# Substitutions in a minibinder against an F5/8 type C domain

How should a helical binder meet a surface made mostly of loops, where charged groups, aromatic rings and exposed backbone lie side by side? Covering the nonpolar parts is generally favorable, but each polar group stripped of water needs a new partner. This site, on an F5/8 type C domain-containing protein from Actinomycetes, posed that problem to a 76-residue minibinder.

Target sequence: MALGRPTTASTYQSDGYGGCPCTPALATDGRNDTRWASTWADPQWLQVDLGSVRQLGHAQLVWESAYGKAYTIKVSDDGQNWRTAYATSSGDGGVDDFDLSASGRYVRLELTRRGTGYGYSLFHFGVHG

Starting binder: NPARRRRAAARYLRFQREDKPKMNRELNKFVDLAVKKGIPPNGHHAIKMGALADADSLEEFITIYRRRLLEAIAAQ

The two are predicted to dock like this:
């Protein structure tokens, strides 16, 4: 659902690390070898516009090394009124797969505690029905 | 090299499926070391992806990754 959809974030690394810019769109391009990377601070967010209200049954996060320990997935029909669809304070990086039971057009990953001394970096953010 | 990048990505996913706790524990240990020693994230990322592309098993990945990270630290 998120593949190739408009994706925005709080920050991203535009250069300085080689292999960047690491723009938000790289988290939703369907590749597990490109990445979004934030600046080195909490909090951060990444948001996808699915284009219409969709039923969401599953999410996948494929973290690069710089993972989120605490994060929330929120959904919205209008980009203004948000509902929590998933939350954790025990993220351990790698591949996080989990079920959702929500609907929305906008999906926002809110990242509140880094798991490392780097920022946040995602190879892939996937959302499915 | 696109094929090499795709191979690294596929191995990352495979090792995560095989033993996520061990994979993540070793990754986090190496990240902590890299941050402490001031290895830039892009350089660390390149070392990790290269080690993934060159490894046929999780154990081989850990061995190659540790070696190359220590080499990069020593070269600073």
């Amino acid at each position: 659902m998120a593949l190739g959809r408009p994706t925005t974030a709080s920050t991203y690394q535009s250069d300085g690390y080689g292999g960047c810019p690491c723009t938000p769109a790289l988290a939703t391009d369907g590749r597990n070898d490109t990445r979004w990377a934030s600046t080195w601070a909490d909090p951060q967010w990444l948001q996808v516009d699915l284009g219409s209200v969709r039923q969401l049954g599953h999410a996948q996060l494929v973290w690069e090394s710089a993972y989120g320990k605490a994060y929330t997935i929120k959904v919205s029909d209008d980009g203004q009124n948000w509902r929590t669809a998933y939350a954790t304070s025990s993220g351990d990086g790698g591949v996080d797969d989990f079920d959702l039971s929500a609907s929305g057009r906008y999906v926002r990953l809110e990242l509140t505690r880094r798991g490392t001394g780097y920022g946040y970096s995602l190879f892939h953010f996937g959302v499915h029905g | 090299n696109p094929a090499r990048r795709r191979r690294a990505a596929a191995r990352y996913l495979r090792f995560q499926r095989e033993d996520k706790p061990k994979m993540n524990r070793e990754l986090n240990k190496f990240v902590d070391l890299a941050v402490k020693k001031g290895i830039p994230p892009n350089g660390h990322h390149a070392i990790k992806m290269g080690a993934l592309a060159d490894a046929d098993s999780l154990e081989e990945f850990i061995t190659i990754y540790r070696r190359r990270l220590l080499e990069a630290i020593a070269a600073q």

All structures and changes in binding described here were computed, and none was measured in the laboratory. Each candidate was built from the current lead, initially the starting binder, and compared with it.

## Y12→L and Q16→K

With Y12→L and Q16→K, predicted affinity fell far below that of the starting binder. In helix 1, Y12 had rested against target V62 and F123 and hydrogen-bonded to the backbone of target W63. Leucine, with no polar side-chain group, kept only the F123 contact, while K16 still lay against target G94 and V95. This suggested that losing tyrosine was costly, although neither substitution was tested alone.

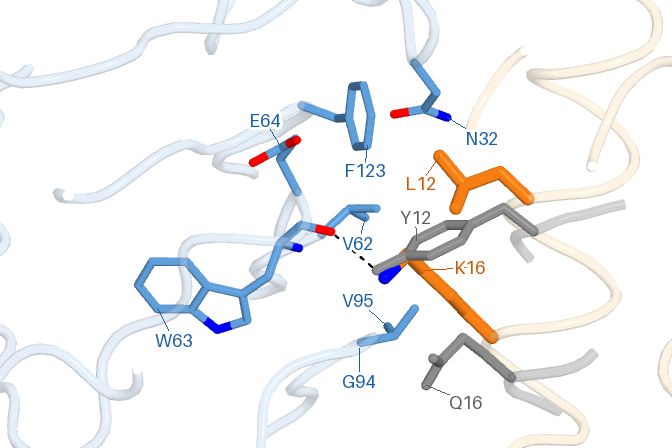
Y12→L and Q16→K near target V62, W63, V95 and F123, with old side chains gray, new ones orange and target residues blue. The close-ups each come from a single predicted structure, whose polar contacts are dashed; only those that persist from model to model count as bonds in the text.

## L13→P and A34→G

The modelled effect of L13→P with A34→G was strongly unfavorable for binding. L13 had touched target V62, and A34 had grazed target Y118, but the candidate could not be placed reliably on the target. Proline interrupts helical hydrogen bonding and glycine loosens the backbone, so helices 1 and 2 may both have suffered.

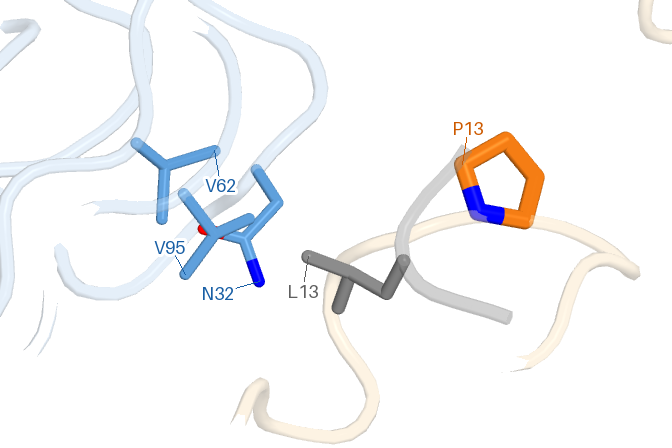
L13→P, superimposed on the earlier design's pose, near target N32, V62 and V95.

## Y12→W and L13→V

Against this target, Y12→W with L13→V was predicted to be unfavorable. W12 preserved the bond to target W63 and the contact with F123, but traded V62 for E64. V13 also left target V62, meeting V95 instead. Uncovering that nonpolar valine was one plausible cost.

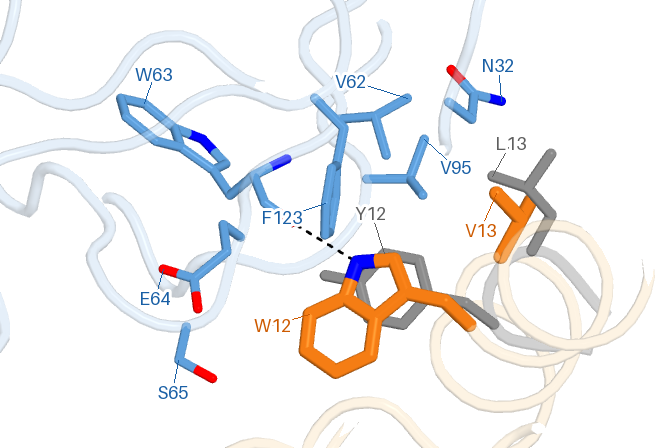
Y12→W and L13→V beside target V62, E64, V95 and F123.

## K20→L and N42→H

What K20→L and N42→H produced was much weaker predicted binding. In helix 2, K20 had formed salt bridges with target D92 and D96, which leucine cannot do. In helix 3, N42 had bonded to the backbone of target Y17. No dependable bound arrangement emerged, so the lost charge remained only a possible cause.

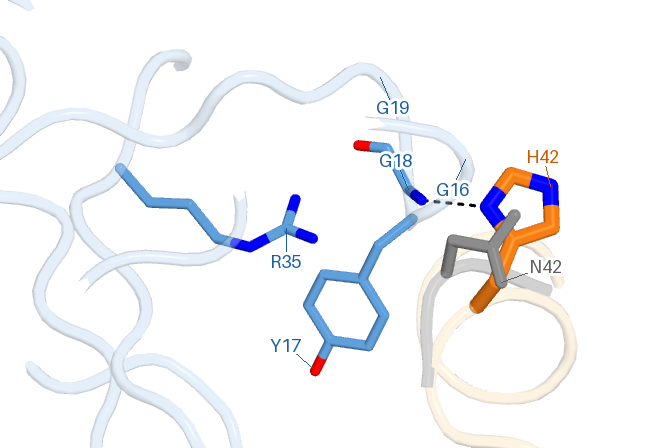
N42→H near target Y17, G18 and R35.

## L13→A and P41→K

Computed affinity diminished with L13→A and P41→K. The short alanine no longer reached target V62. K41, in helix 3, retained proline's contacts with target Y17, W40 and Y118 and added a salt bridge to E64. That bridge may not have repaid the lost packing or the cost of placing a charge among rings.

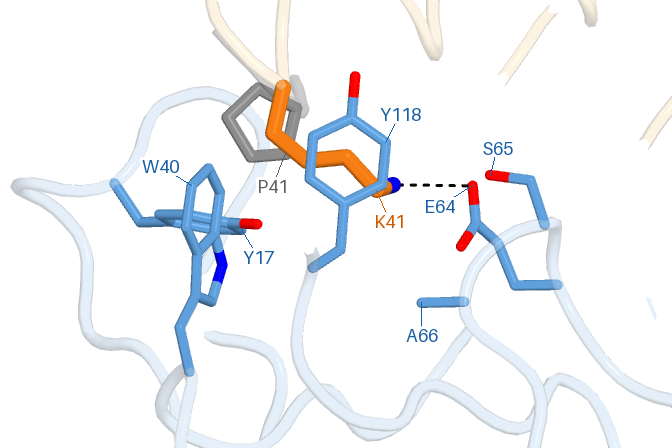
P41→K among target Y17, W40, E64 and Y118.

## P2→E and N42→S

P2→E with N42→S had a favorable predicted effect on binding. P2, at the start of helix 1, had lacked a steady partner, whereas glutamate formed a salt bridge with target R31. S42 gave up asparagine's contacts with target Y17 but stayed against G18. The new charge pair offered a plausible explanation, and both substitutions entered the current lead.

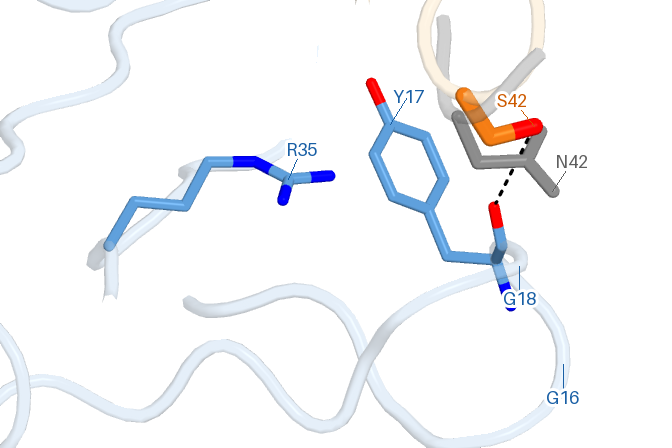
N42→S beside target Y17 and G18.

## P41→Q

For binding to this target, P41→Q was computed to be highly favorable. Glutamine lost proline's contact with target Y17, remained against W40 and Y118, and added a hydrogen bond to W40. Binder H44 also settled against target Y118. A neutral amide apparently suited this spot because it could both lie against rings and satisfy a polar group. Q41 was carried forward.

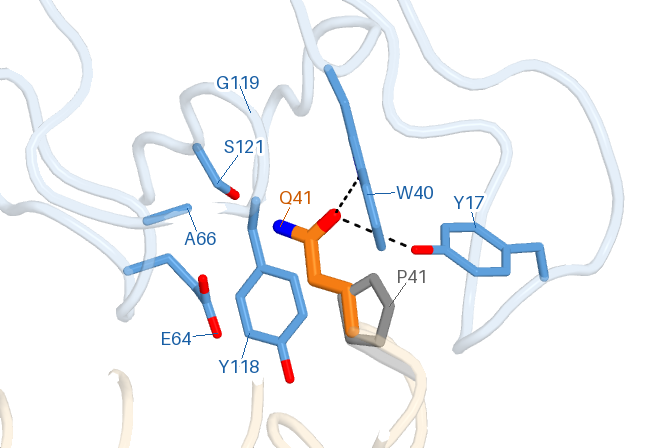
P41→Q among target Y17, W40, Y118 and G119.

## A34→H and V35→I

A34→H and V35→I together yielded far weaker modelled binding. Where alanine had scarcely reached target Y118, H34 pressed against it and made a hydrogen bond. I35 kept valine's contacts with target G117 and Y118. Earlier in helix 2, however, N24 and N28 lost bonds to target D92, so a local gain may have disturbed the fit elsewhere.

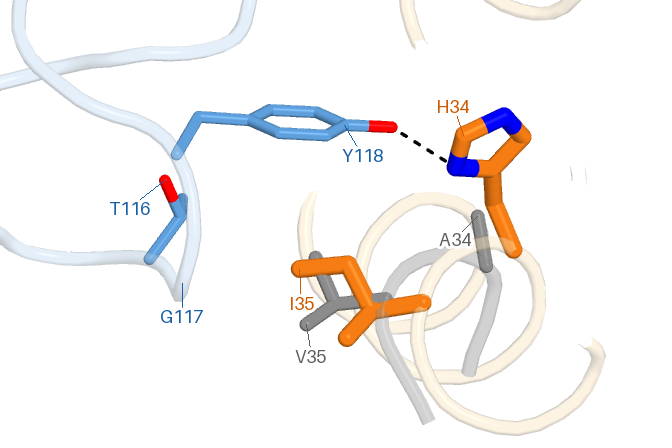
A34→H and V35→I beside target T116, G117 and Y118.

## E2→Y

After E2→Y, predicted affinity was lower than the current lead's. The salt bridge to target R31 disappeared, and tyrosine found no lasting contact. This single substitution supported the inference that the binder benefited from a negative charge here.

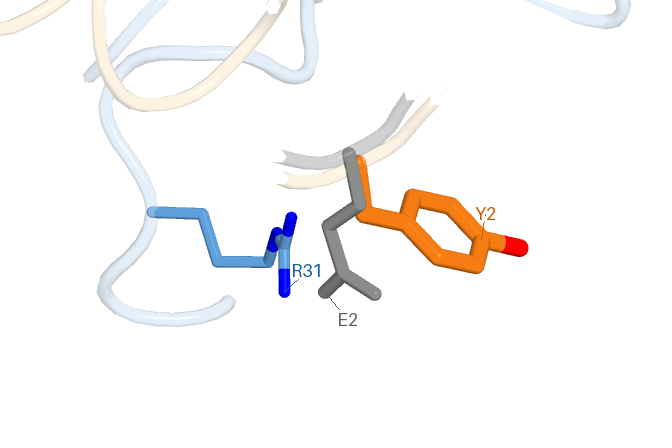
E2→Y near target R31.

## A9→E and Q41→I

The expected effect of A9→E with Q41→I on binding was severely unfavorable. Like alanine, E9 touched target N32 from helix 1, and it added a hydrogen bond, but it also brought negative charge close to target D33. I41 contacted target Y17, W40 and Y118 without glutamine's hydrogen bond. Both repulsion and the missing bond could have contributed.

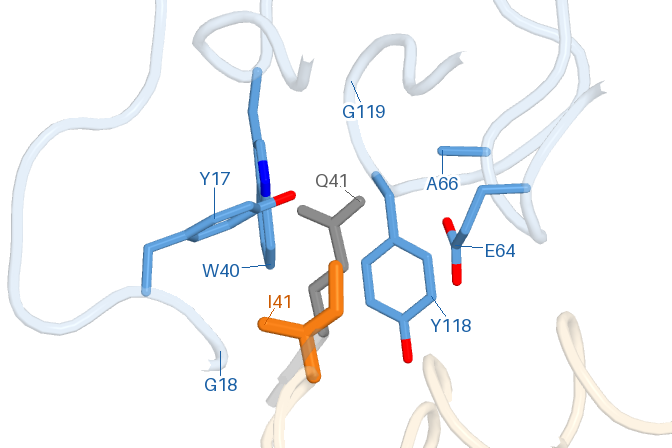
Q41→I among target Y17, W40 and Y118.

## Q41→W

At this interface, Q41→W was predicted to be very unfavorable. Tryptophan spread onto target G18, R35 and E64 and hydrogen-bonded to E64 instead of W40, while binder H45 lost its bond to target R35. The bulky ring touched more of the target, but apparently at the expense of better-placed polar interactions.

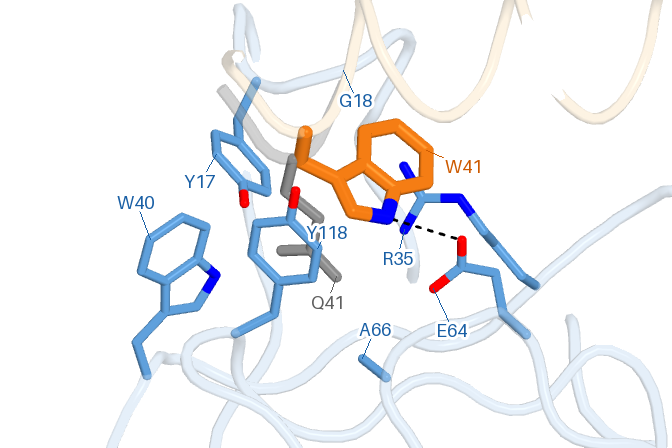
Q41→W among target R35, W40, E64 and Y118.

## G43→F and K48→L

What G43→F and K48→L gave was tighter predicted binding. In helix 3, F43 just brushed target Y17, where glycine had made no steady contact, and neighboring S42 gained a bond to that tyrosine's backbone. L48 replaced lysine's salt bridge to target E64 and hydrogen bond to S65 with simple packing against E64. Replacing glycine may have steadied the helix, though the two contributions were not separated. Both joined the current lead.

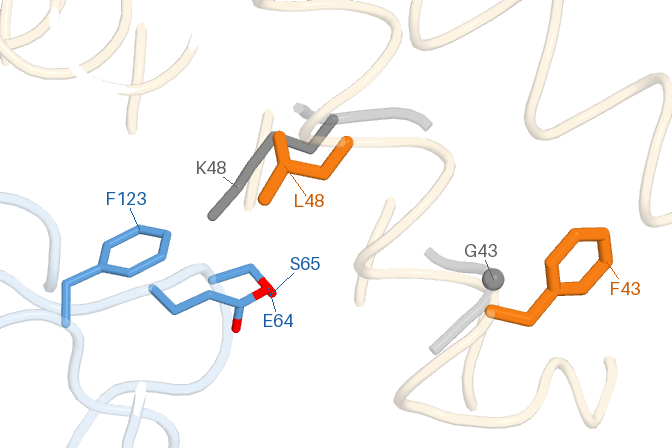
K48→L and G43→F, shown with target E64, S65 and F123.

## R5→K and K20→R

With R5→K and K20→R, computed affinity stayed about level. R20 reproduced lysine's salt bridges to target D92 and D96 and its bonds to the G93 and V95 backbone. K5, in helix 1, still touched target D33 but lacked arginine's salt bridge. These charge-preserving exchanges seemed tolerated together, and the current lead was kept.

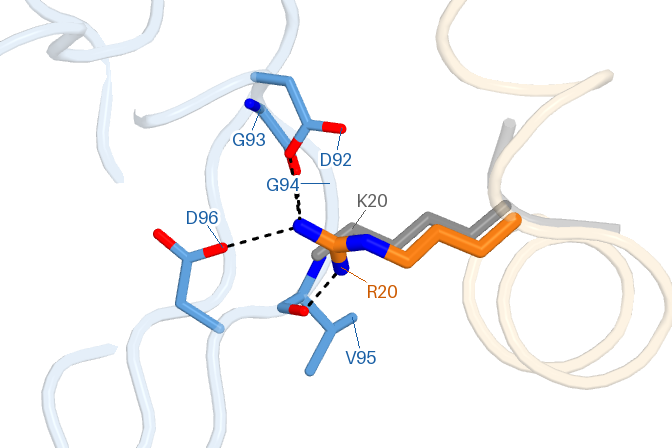
K20→R beside target D92, G93, V95 and D96.

## N24→T and V31→Y

N24→T with V31→Y had an unfavorable modelled effect on binding. In helix 2, N24 had bonded to the backbone of target D92 and G93, whereas the shorter threonine merely touched D92. Y31 kept valine's contact with target T116 but exchanged Y118 for S65. New hydrogen bonds from binder N28 and H44 apparently did not compensate.

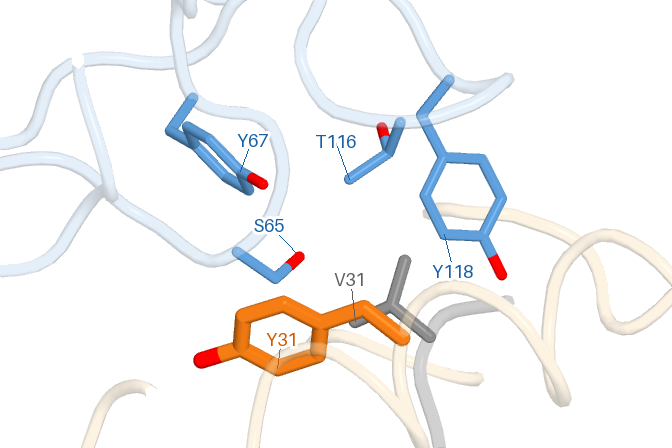
V31→Y near target S65, Y67, T116 and Y118.

## A34→V and M49→E

Toward the target, A34→V with M49→E was computed to be unfavorable. V34 made fuller contact with target Y118 than alanine had, but E49, in helix 3, lost methionine's contact with target F123. A carboxylate is a poor partner for a nonpolar ring, although valine may have shared responsibility.

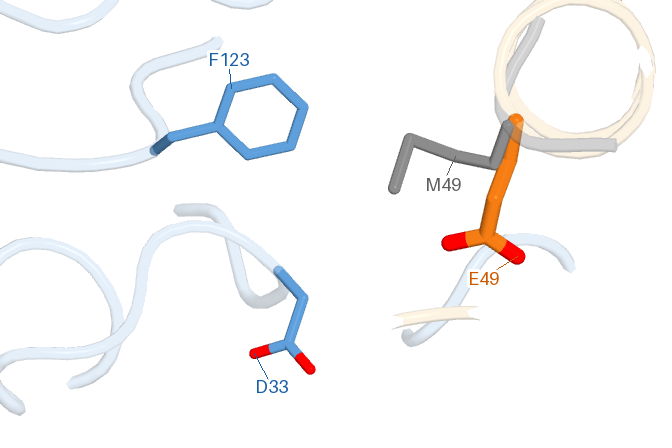
M49→E near target D33 and F123.

## A34→K

A34→K produced much weaker predicted binding. Lysine, like alanine, only skimmed target Y118, so its own contacts did not explain the drop. Elsewhere, binder Q41 lost its bonds to target W40 and G119, and binder H44 no longer rested on target Y118, suggesting an indirect disturbance of helix 3.

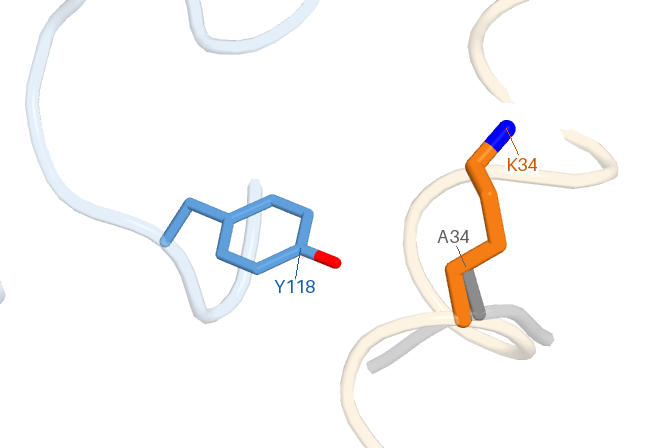
A34→K beside target Y118.

## What this target wants from a binder

The best design overall carried P2→E, P41→Q, N42→S, G43→F and K48→L. Its interface was modelled with confidence, and its predicted binding was far better than the starting binder's.

Final binder: NEARRRRAAARYLRFQREDKPKMNRELNKFVDLAVKKGIPQSFHHAILMGALADADSLEEFITIYRRRLLEAIAAQ

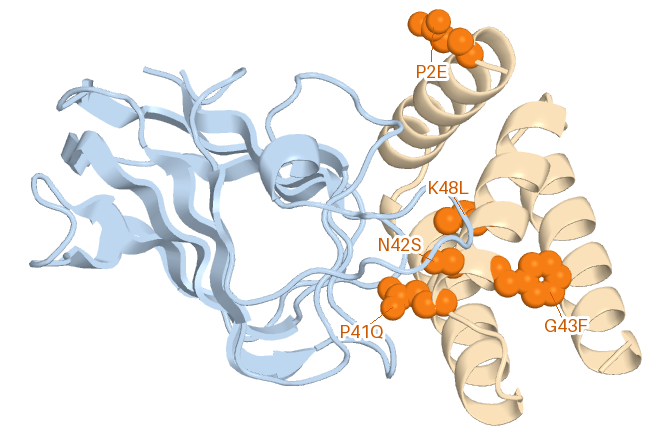
The whole final complex, with the target pale blue, the binder pale orange and side chains that differ from the start as orange spheres.

The predictions most clearly favored glutamine at binder position 41, where it finally lay against target W40 and Y118 and bonded to Q13, W40 and the G119 backbone. They also favored complementary charges: glutamate at position 2 for target R31, and lysine or arginine at position 20 for target D92 and D96.

The better-ranked designs retained Y12 and L13 over target V62, M49 against target F123, V31 and V35 against target Y118, and N24 along the target backbone. They also accommodated serine, phenylalanine and leucine at positions 42, 43 and 48. These preferences came from paired substitutions and were therefore less certain.

The predictions argued against tryptophan at binder position 41 and lysine at 34, where every candidate that replaced alanine fared worse. More tentatively, they disfavored acids at positions 9 and 49 and helix-breaking residues within helices 1 and 2. Across the series, an added contact was often not enough when existing interactions were lost alongside it.